The target is a DUF721 domain-containing protein from Bacteria candidate phyla.

Target sequence: MNEPVHISLILKKVMEQVEKKLVENSITEDINWEKIVGEDLAKGSKVVGKKGKKLIVKVADTCYMFELNRMKNIIIDKVNLKSKIQISDIKIIVSLEEF

Starting nanobody, numbered sequentially along the chain: EVQLVESGGGLVQAGESLRLSCAASGSVSSLGSSGWYRQPPGKQREGVAAINSDDQTLYAESVKGRFAISKANAKNTVYLQMNSLRPEDTAVYYCKVYYSSRFYWGQGTQVTVSS

Predicted complex (target, then binder):
């Protein structure tokens, strides 16, 4: 019985990681980010996921962060109108390496 | 189309000051977020200071208290006042400006600080 329980725990952890990745891909596919923020802002920003009702967005630098913060309410409204997900906030992370 | 013209770089001694200017040309009515970046010799480009349309500012920790970003909207110009310069501030300095849904970069101006 120990071996079946051990294998089940490994499979559960693998399935949780696969499910997390699928949710991340689904969120990015459900949100047409370029259409929401425009071509140039999309060059230095991307949606990487959602935590609760917070959309998680990575940006290339502080100037992208400033522009997305200025548009935050507009972005929230567009996401809620044009996608299957509902959000109430956006969390912005500066991460040059992903661009 | 917007063109950015940077000026004010040069060679100075440690402890001295320089003021960089970045003037936007063309049919520009107002600038969005703007920033100064620098590339030290042999290193990657790094952010130095940024200012948004509401005059909120952010600075790299290494320049807080010494550098000040500002803008003159009537001239479509962004400034970087650099005080108490140190040899480690030696770099090519670039401005970056958001206008009409696009970011524009200057070509860079050299700042060299000798000890």
């Amino acid at each position: 019985m120990n071996e079946p329980v051990h294998i089940s725990l490994i499979l559960k952890k693998v399935m949780e990681q696969v499910e997390k990745k699928l949710v991340e891909n689904s969120i990015t596919e459900d949100i047409n980010w370029e259409k929401i923020v425009g071509e140039d802002l999309a060059k230095g920003s991307k949606v990487v996921g959602k935590k609760g009702k917070k959309l998680i967005v990575k940006v290339a630098d502080t100037c992208y962060m400033f522009e997305l913060n200025r548009m935050k309410n507009i972005i929230i409204d567009k996401v809620n109108l044009k996608s299957k997900i509902q959000i109430s906030d956006i969390k912005i992370i500066v991460s040059l390496e992903e661009f | 189309e917007v063109q950015l013209v940077e000026s004010g770089g040069g060679l100075v001694q440690a402890g001295e000051s320089l003021r960089l200017s970045c003037a936007a040309s063309g049919s520009v009515s107002s600038l969005g977020s703007s920033g100064w970046y620098r590339q030290p010799p042999g290193k990657q480009r790094e952010g130095v200071a940024a200012i948004n349309s509401d005059d909120q500012t952010l600075y790299a920790e290494s320049v807080k208290g010494r550098f000040a970003i500002s803008k003159a909207n009537a001239k479509n110009t962004v400034y970087l006042q650099m005080n108490s310069l140190r040899p480690e501030d030696t770099a090519v300095y670039y401005c970056k400006v958001y206008y009409s849904s696009r970011f524009y970069w200057g070509q860079g101006t050299q700042v060299t600080v000798s000890s």

All structures and binding effects here are computed, not measured.

## Variant 1: K96W

Problem: The binder's Lys96, in CDR3, forms a salt bridge with target Asp61 and rests against Cys63. What is the verdict on K96W?

Solution: Highly detrimental, by prediction, with no reliable pose. Tryptophan probably fails because it adds bulk and cannot pair with the aspartate's charge.

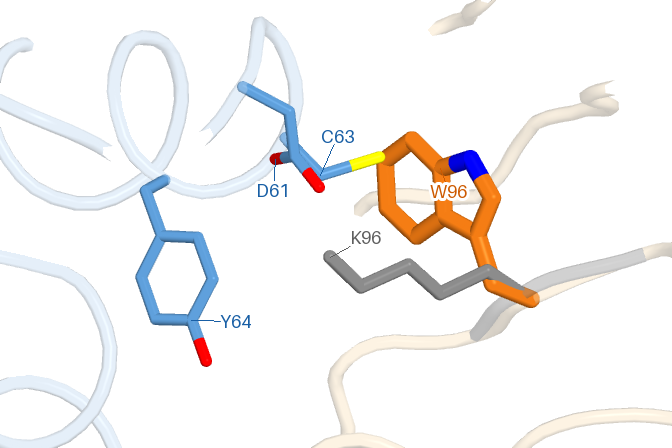
K96W overlaid on the earlier pose near target Asp61, Cys63 and Tyr64, with the old side chain gray, the new orange and the target's residues blue. Throughout, dashed lines are the polar contacts of just the one model drawn; the description keeps to bonds found in a majority of the models.

## Variant 2: G35R, Y98S

Problem: Gly35 in CDR1 grazes target Cys63, and Tyr98 in CDR3 lies against target Leu41 and Glu67. Is binding better after G35R and Y98S?

Solution: No, it is predicted to be far worse, and the pose is uncertain. Crowding at 35, the missing ring at 98, or both could be responsible.

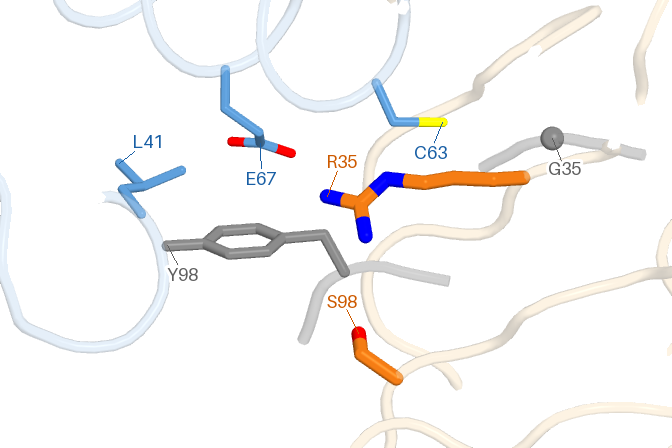
G35R and Y98S with target Leu41, Cys63 and Glu67.

## Variant 3: N52S, Y98F

Problem: Asn52 in CDR2 touches target Phe66, while Tyr98 meets target Leu41 and Glu67. Do N52S and Y98F give the target a stronger partner?

Solution: Yes, a stronger predicted partner, which becomes the reference. Both positions keep their contacts, and the binder's Ser33 and Gln56 now pack against target Cys63 and Phe66, respectively. Slightly smaller side chains may fit more closely, though neither replacement can be credited alone.

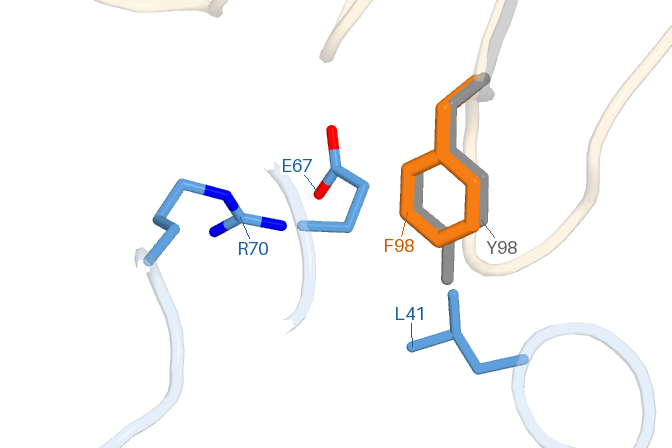
Y98F with target Leu41, Glu67 and Arg70.

## Variant 4: Y99N

Problem: The binder's Tyr99, in CDR3, has no lasting contact with the target. What happens to binding with Y99N?

Solution: Predicted binding stays about level, and the reference stands. Asn99 makes no consistent contact either, which probably explains the tolerance.

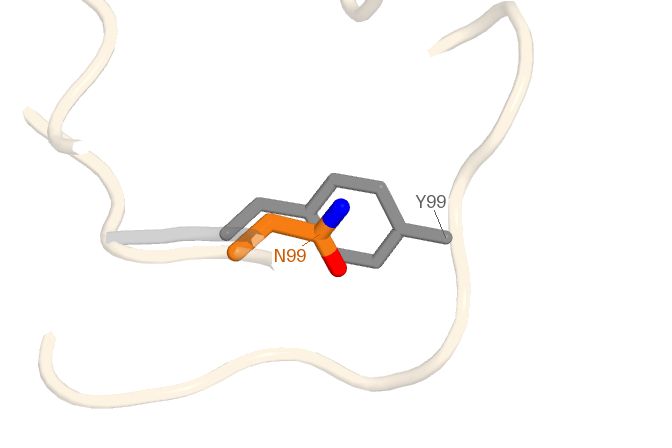
Y99N, with no target residue near enough to draw.

## Variant 5: G35R

Problem: The binder's Gly35 only brushes target Cys63. Keep or toss G35R on its own?

Solution: Toss; modelled binding worsens sharply. Arg35 forms salt bridges with target Asp61 and Glu98, and the binder's Ala60 reaches target Phe99. However, the binder's Tyr37 stops packing against Asp61, and its Ala50 leaves target Thr62 and Phe66. The long side chain seems to wedge the surfaces apart.

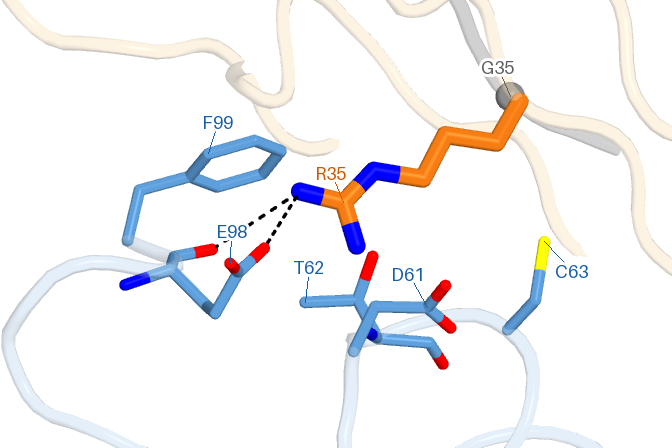
G35R with target Asp61, Thr62, Cys63, Glu98 and Phe99.

## Variant 6: S33A

Problem: Ser33 in CDR1 nestles among target Cys63, Phe66 and Glu67, hydrogen bonding to Glu67 and the Cys63 backbone. Does the S33A variant lose affinity?

Solution: No, it gains predicted affinity and becomes the reference. Ala33 loses the hydroxyl's bonds but keeps the packing and a backbone hydrogen bond to Glu67. Those lost bonds may not have repaid the cost of burying a polar group.

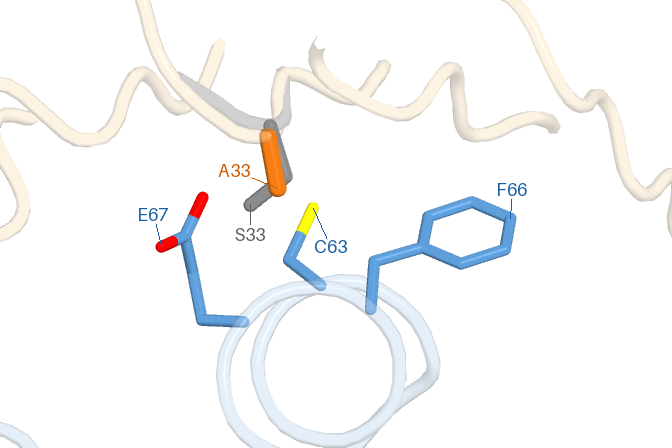
S33A with target Cys63, Phe66 and Glu67.

## Variant 7: A33R, A50V

Problem: The binder's Ala33 sits against target Cys63, Phe66 and Glu67, and Ala50 in CDR2 against target Thr62 and Phe66. What is the verdict on A33R with A50V?

Solution: The prediction is strongly detrimental, with no dependable pose. Arginine may be too large for the snug site at 33, although valine's share is unknown.

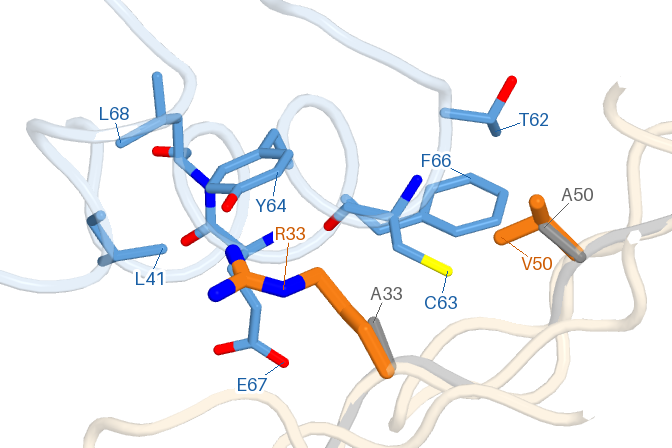
A33R and A50V overlaid on the earlier pose near target Thr62, Cys63, Phe66 and Glu67.

## Variant 8: L58G, F98N

Problem: Leu58 in CDR2 covers target Thr62 and Phe66, and the binder's Phe98 covers target Leu41 and Glu67. Is binding better after L58G and F98N?

Solution: No, computed binding is much worse, and no convincing pose emerges. Asparagine is plausibly a poor substitute for a ring beside Leu41, but this pair cannot separate the two effects.

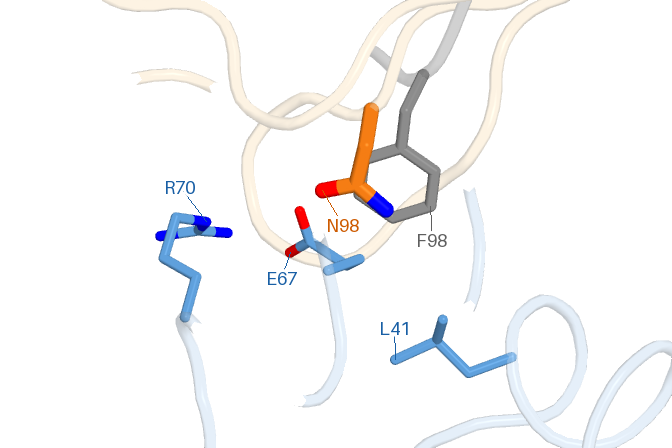
F98N with target Leu41, Glu67 and Arg70.

## Variant 9: A33S, F98Y

Problem: The binder's Ala33 contacts target Cys63, Phe66 and Glu67, and its Phe98 contacts Leu41 and Glu67. Do A33S and F98Y make a stronger partner?

Solution: No, a weaker one is predicted. Ser33 regains its hydrogen bonds, and Tyr98 packs as phenylalanine did. Given variant 6, serine could account for the drop, leaving tyrosine's effect unclear.

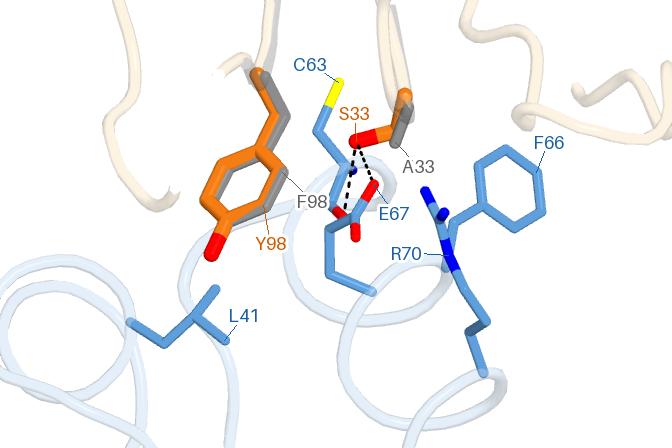
A33S and F98Y with target Leu41, Cys63, Phe66 and Glu67.

## Variant 10: S52N, F103L

Problem: The binder's Ser52 touches target Phe66. Phe103 in CDR3 lies against target Cys63 and Tyr64, its backbone bonded to Asp40. What happens with S52N and F103L?

Solution: Predicted binding falls steeply. Asn52 still meets Phe66, but the binder's Gln56 no longer does. Leu103 keeps the backbone bond and packs against Asp40 instead, leaving Cys63 and Tyr64 to the binder's Phe98. The binder's Arg102 gains a salt bridge to Asp40, which apparently cannot offset the altered packing.

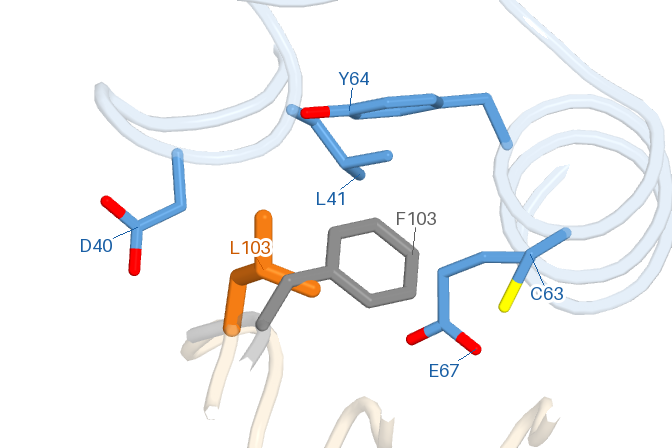
F103L with target Asp40, Cys63 and Tyr64.

## Variant 11: S52V, R102K

Problem: The binder's Ser52 rests on target Phe66, and Arg102 in CDR3 skims target Asp40. Keep or toss S52V with R102K?

Solution: Toss; expected binding is far poorer, with no trustworthy pose. Lysine preserves the charge, so branched valine crowding Phe66 is a plausible but unproven cause.

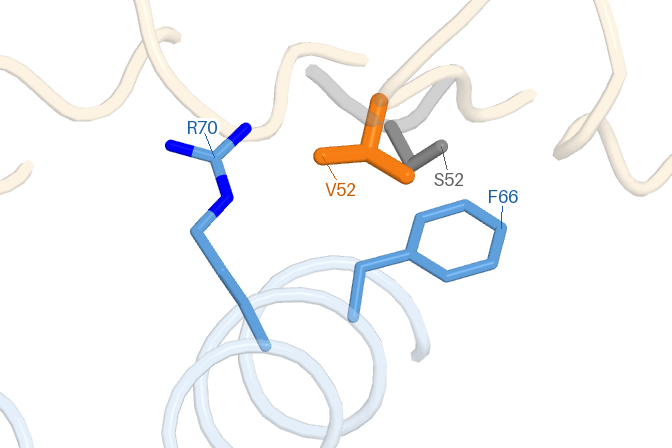
S52V with target Phe66 and Arg70.

## Variant 12: F98N, F103M

Problem: The binder's Phe98 packs against target Leu41 and Glu67, and its Phe103 against target Cys63 and Tyr64. Does the F98N, F103M variant lose affinity?

Solution: Yes, much predicted affinity is lost, and the pose is unresolved. Removing both rings probably strips away important hydrophobic packing.

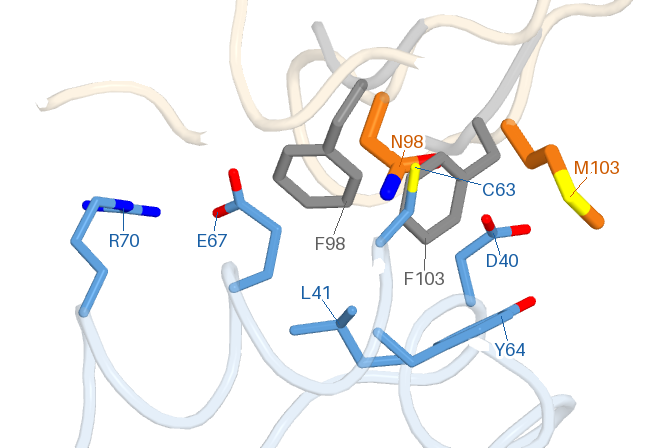
F98N and F103M overlaid on the earlier pose near target Leu41, Cys63, Tyr64 and Glu67.

## Variant 13: F98S, F103W

Problem: The same binder rings span target Leu41, Cys63, Tyr64 and Glu67. What is the verdict on F98S with F103W?

Solution: Very detrimental in the prediction, again without a settled pose. A larger ring at 103 does not appear to compensate for a small polar residue at 98, and may itself fit badly.

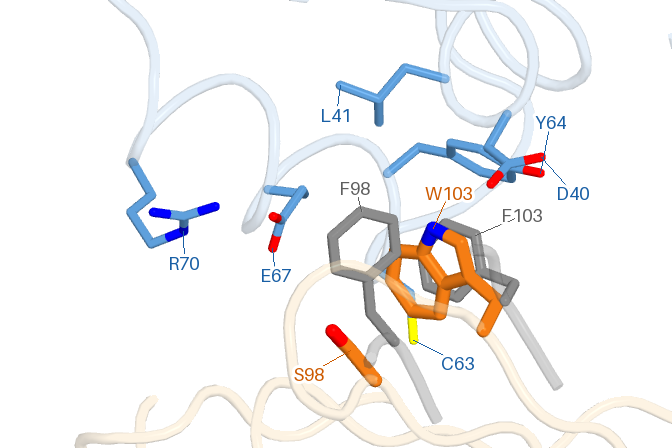
F98S and F103W with target Leu41, Cys63, Tyr64 and Glu67.

## Variant 14: S34V, S52D

Problem: Ser34 in CDR1 lightly touches target Cys63, and the binder's Ser52 meets target Phe66. Is binding better after S34V and S52D?

Solution: No, it is modelled as far worse, and the binder cannot be placed reliably. Aspartate's charge may suit the phenyl ring poorly, or valine may distort CDR1.

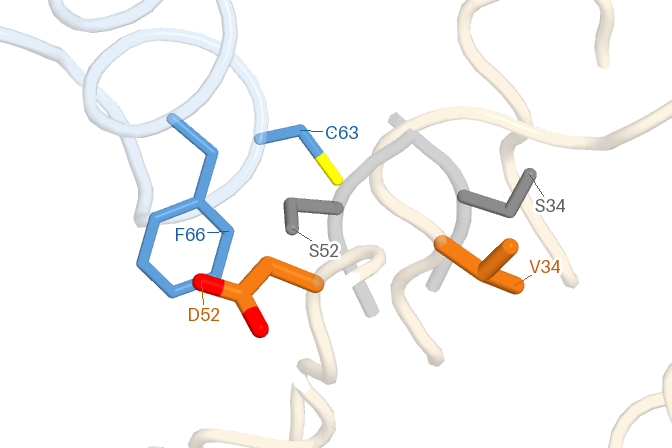
S34V and S52D with target Cys63 and Phe66.

## Variant 15: A33S, R102H

Problem: The binder's Ala33 fits among target Cys63, Phe66 and Glu67, while its Arg102 hardly reaches Asp40. Do A33S and R102H make a stronger partner?

Solution: No, the predicted partner is weaker. Ser33 recovers its hydrogen bonds, His102 bonds to Asp40, and the binder's Phe103 gains target Leu41. Serine is again the likely burden, though histidine's effect is not isolated.

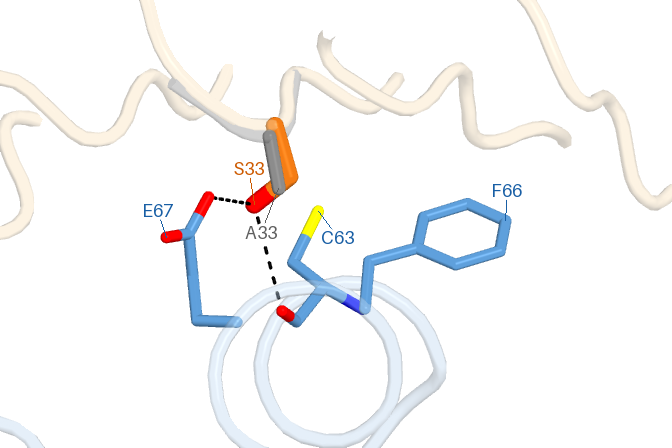
A33S with target Cys63, Phe66 and Glu67.

## Variant 16: G32L, G35N

Problem: In CDR1, Gly32 grazes target Glu67 and Gly35 grazes target Cys63. What happens with G32L and G35N?

Solution: Computed binding decreases, and the pose shifts. Leu32 reaches target Phe66, while Asn35 and nearby binder backbone hydrogen bond to target Thr62. The binder's Ala33 loses Phe66 and Glu67, suggesting that the added bulk displaces the loop.

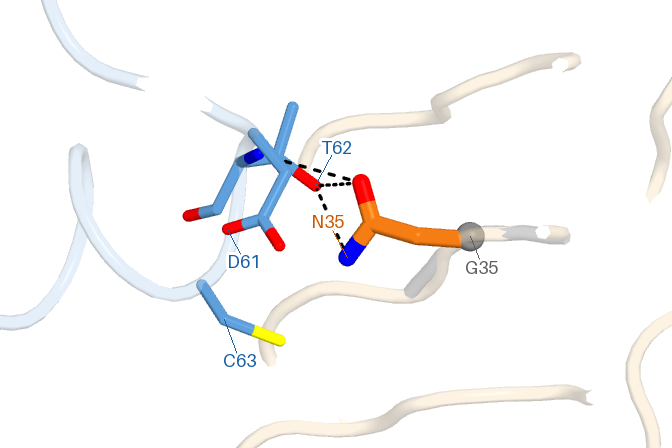
G35N with target Asp61, Thr62 and Cys63, the old binder overlaid on the new pose.

## Variant 17: A50N, L58V

Problem: The binder's Ala50 and Leu58 both lie against target Thr62 and Phe66. Keep or toss A50N with L58V?

Solution: Either; predicted binding is about the same, so the reference stays. Both keep their contacts, Asn50 adds target Cys63, and the binder's Phe103 reaches target Leu41. This edge seems to tolerate modest size changes.

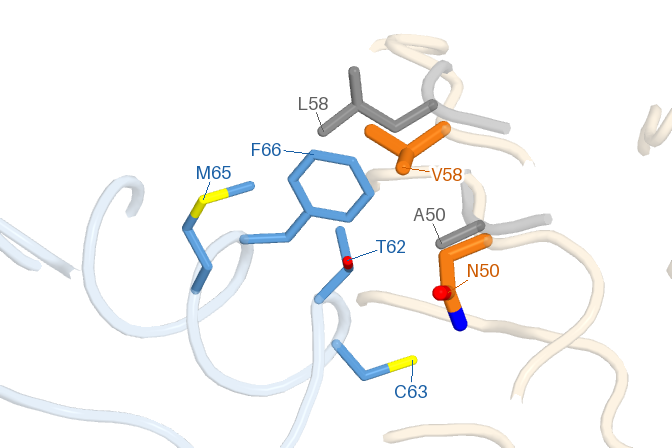
A50N and L58V with target Thr62, Cys63, Met65 and Phe66.

## Variant 18: L58G, Y99N

Problem: The binder's Leu58 packs against target Thr62 and Phe66, and its Tyr99 has no stable partner. Does the L58G, Y99N variant lose affinity?

Solution: No, predicted affinity rises, making this the reference. Gly58 only brushes target Phe66 and Phe99, and Asn99 stays clear, so the contacts do not explain the gain. Y99N was neutral on an earlier reference, which tentatively points to L58G here and implicates F98N in variant 8.

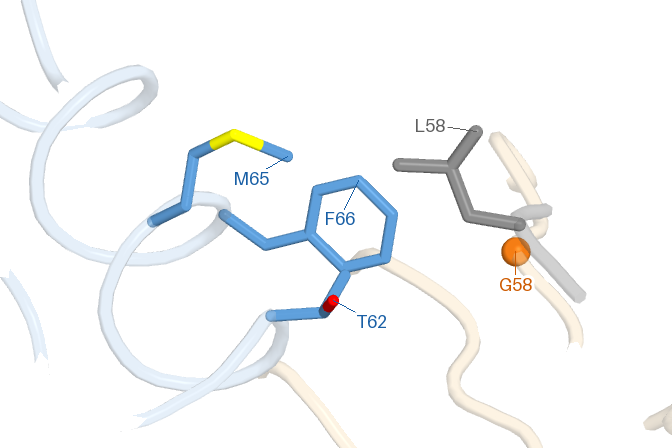
L58G with target Thr62, Met65 and Phe66.

## What the target wants

Variant 18 is the best overall, carrying S33A, N52S, L58G, Y98F and Y99N. It is predicted to bind far better than the start, with a confidently modelled interface.

Final sequence: EVQLVESGGGLVQAGESLRLSCAASGSVSSLGASGWYRQPPGKQREGVAAISSDDQTGYAESVKGRFAISKANAKNTVYLQMNSLRPEDTAVYYCKVFNSSRFYWGQGTQVTVSS

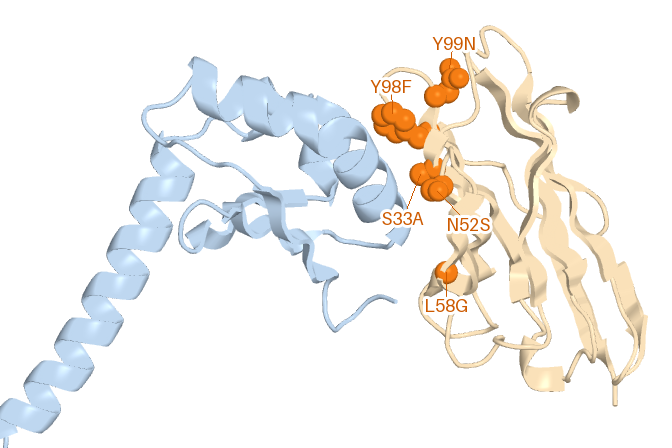
The final complex, with the target pale blue, the binder pale orange and side chains that differ from the start as orange spheres.

The predictions favor a binder that pairs target Asp61 with a positive charge from Lys96 and a hydrogen bond from Tyr37. They favor binder rings at 98, against target Leu41 and Glu67, and at 103, against target Cys63 and Tyr64 with a backbone bond to Asp40. Phenylalanine serves at both, although these positions were only changed alongside others.

Around target Cys63 and Phe66, they favor small binder residues: alanine at 33, glycine at 35 and probably serine at 52. Position 58 needs no large side chain, and 99 appears permissive. They disfavor bulk in CDR1, losing the lysine or either ring, and adding polar contacts at the expense of a close fit.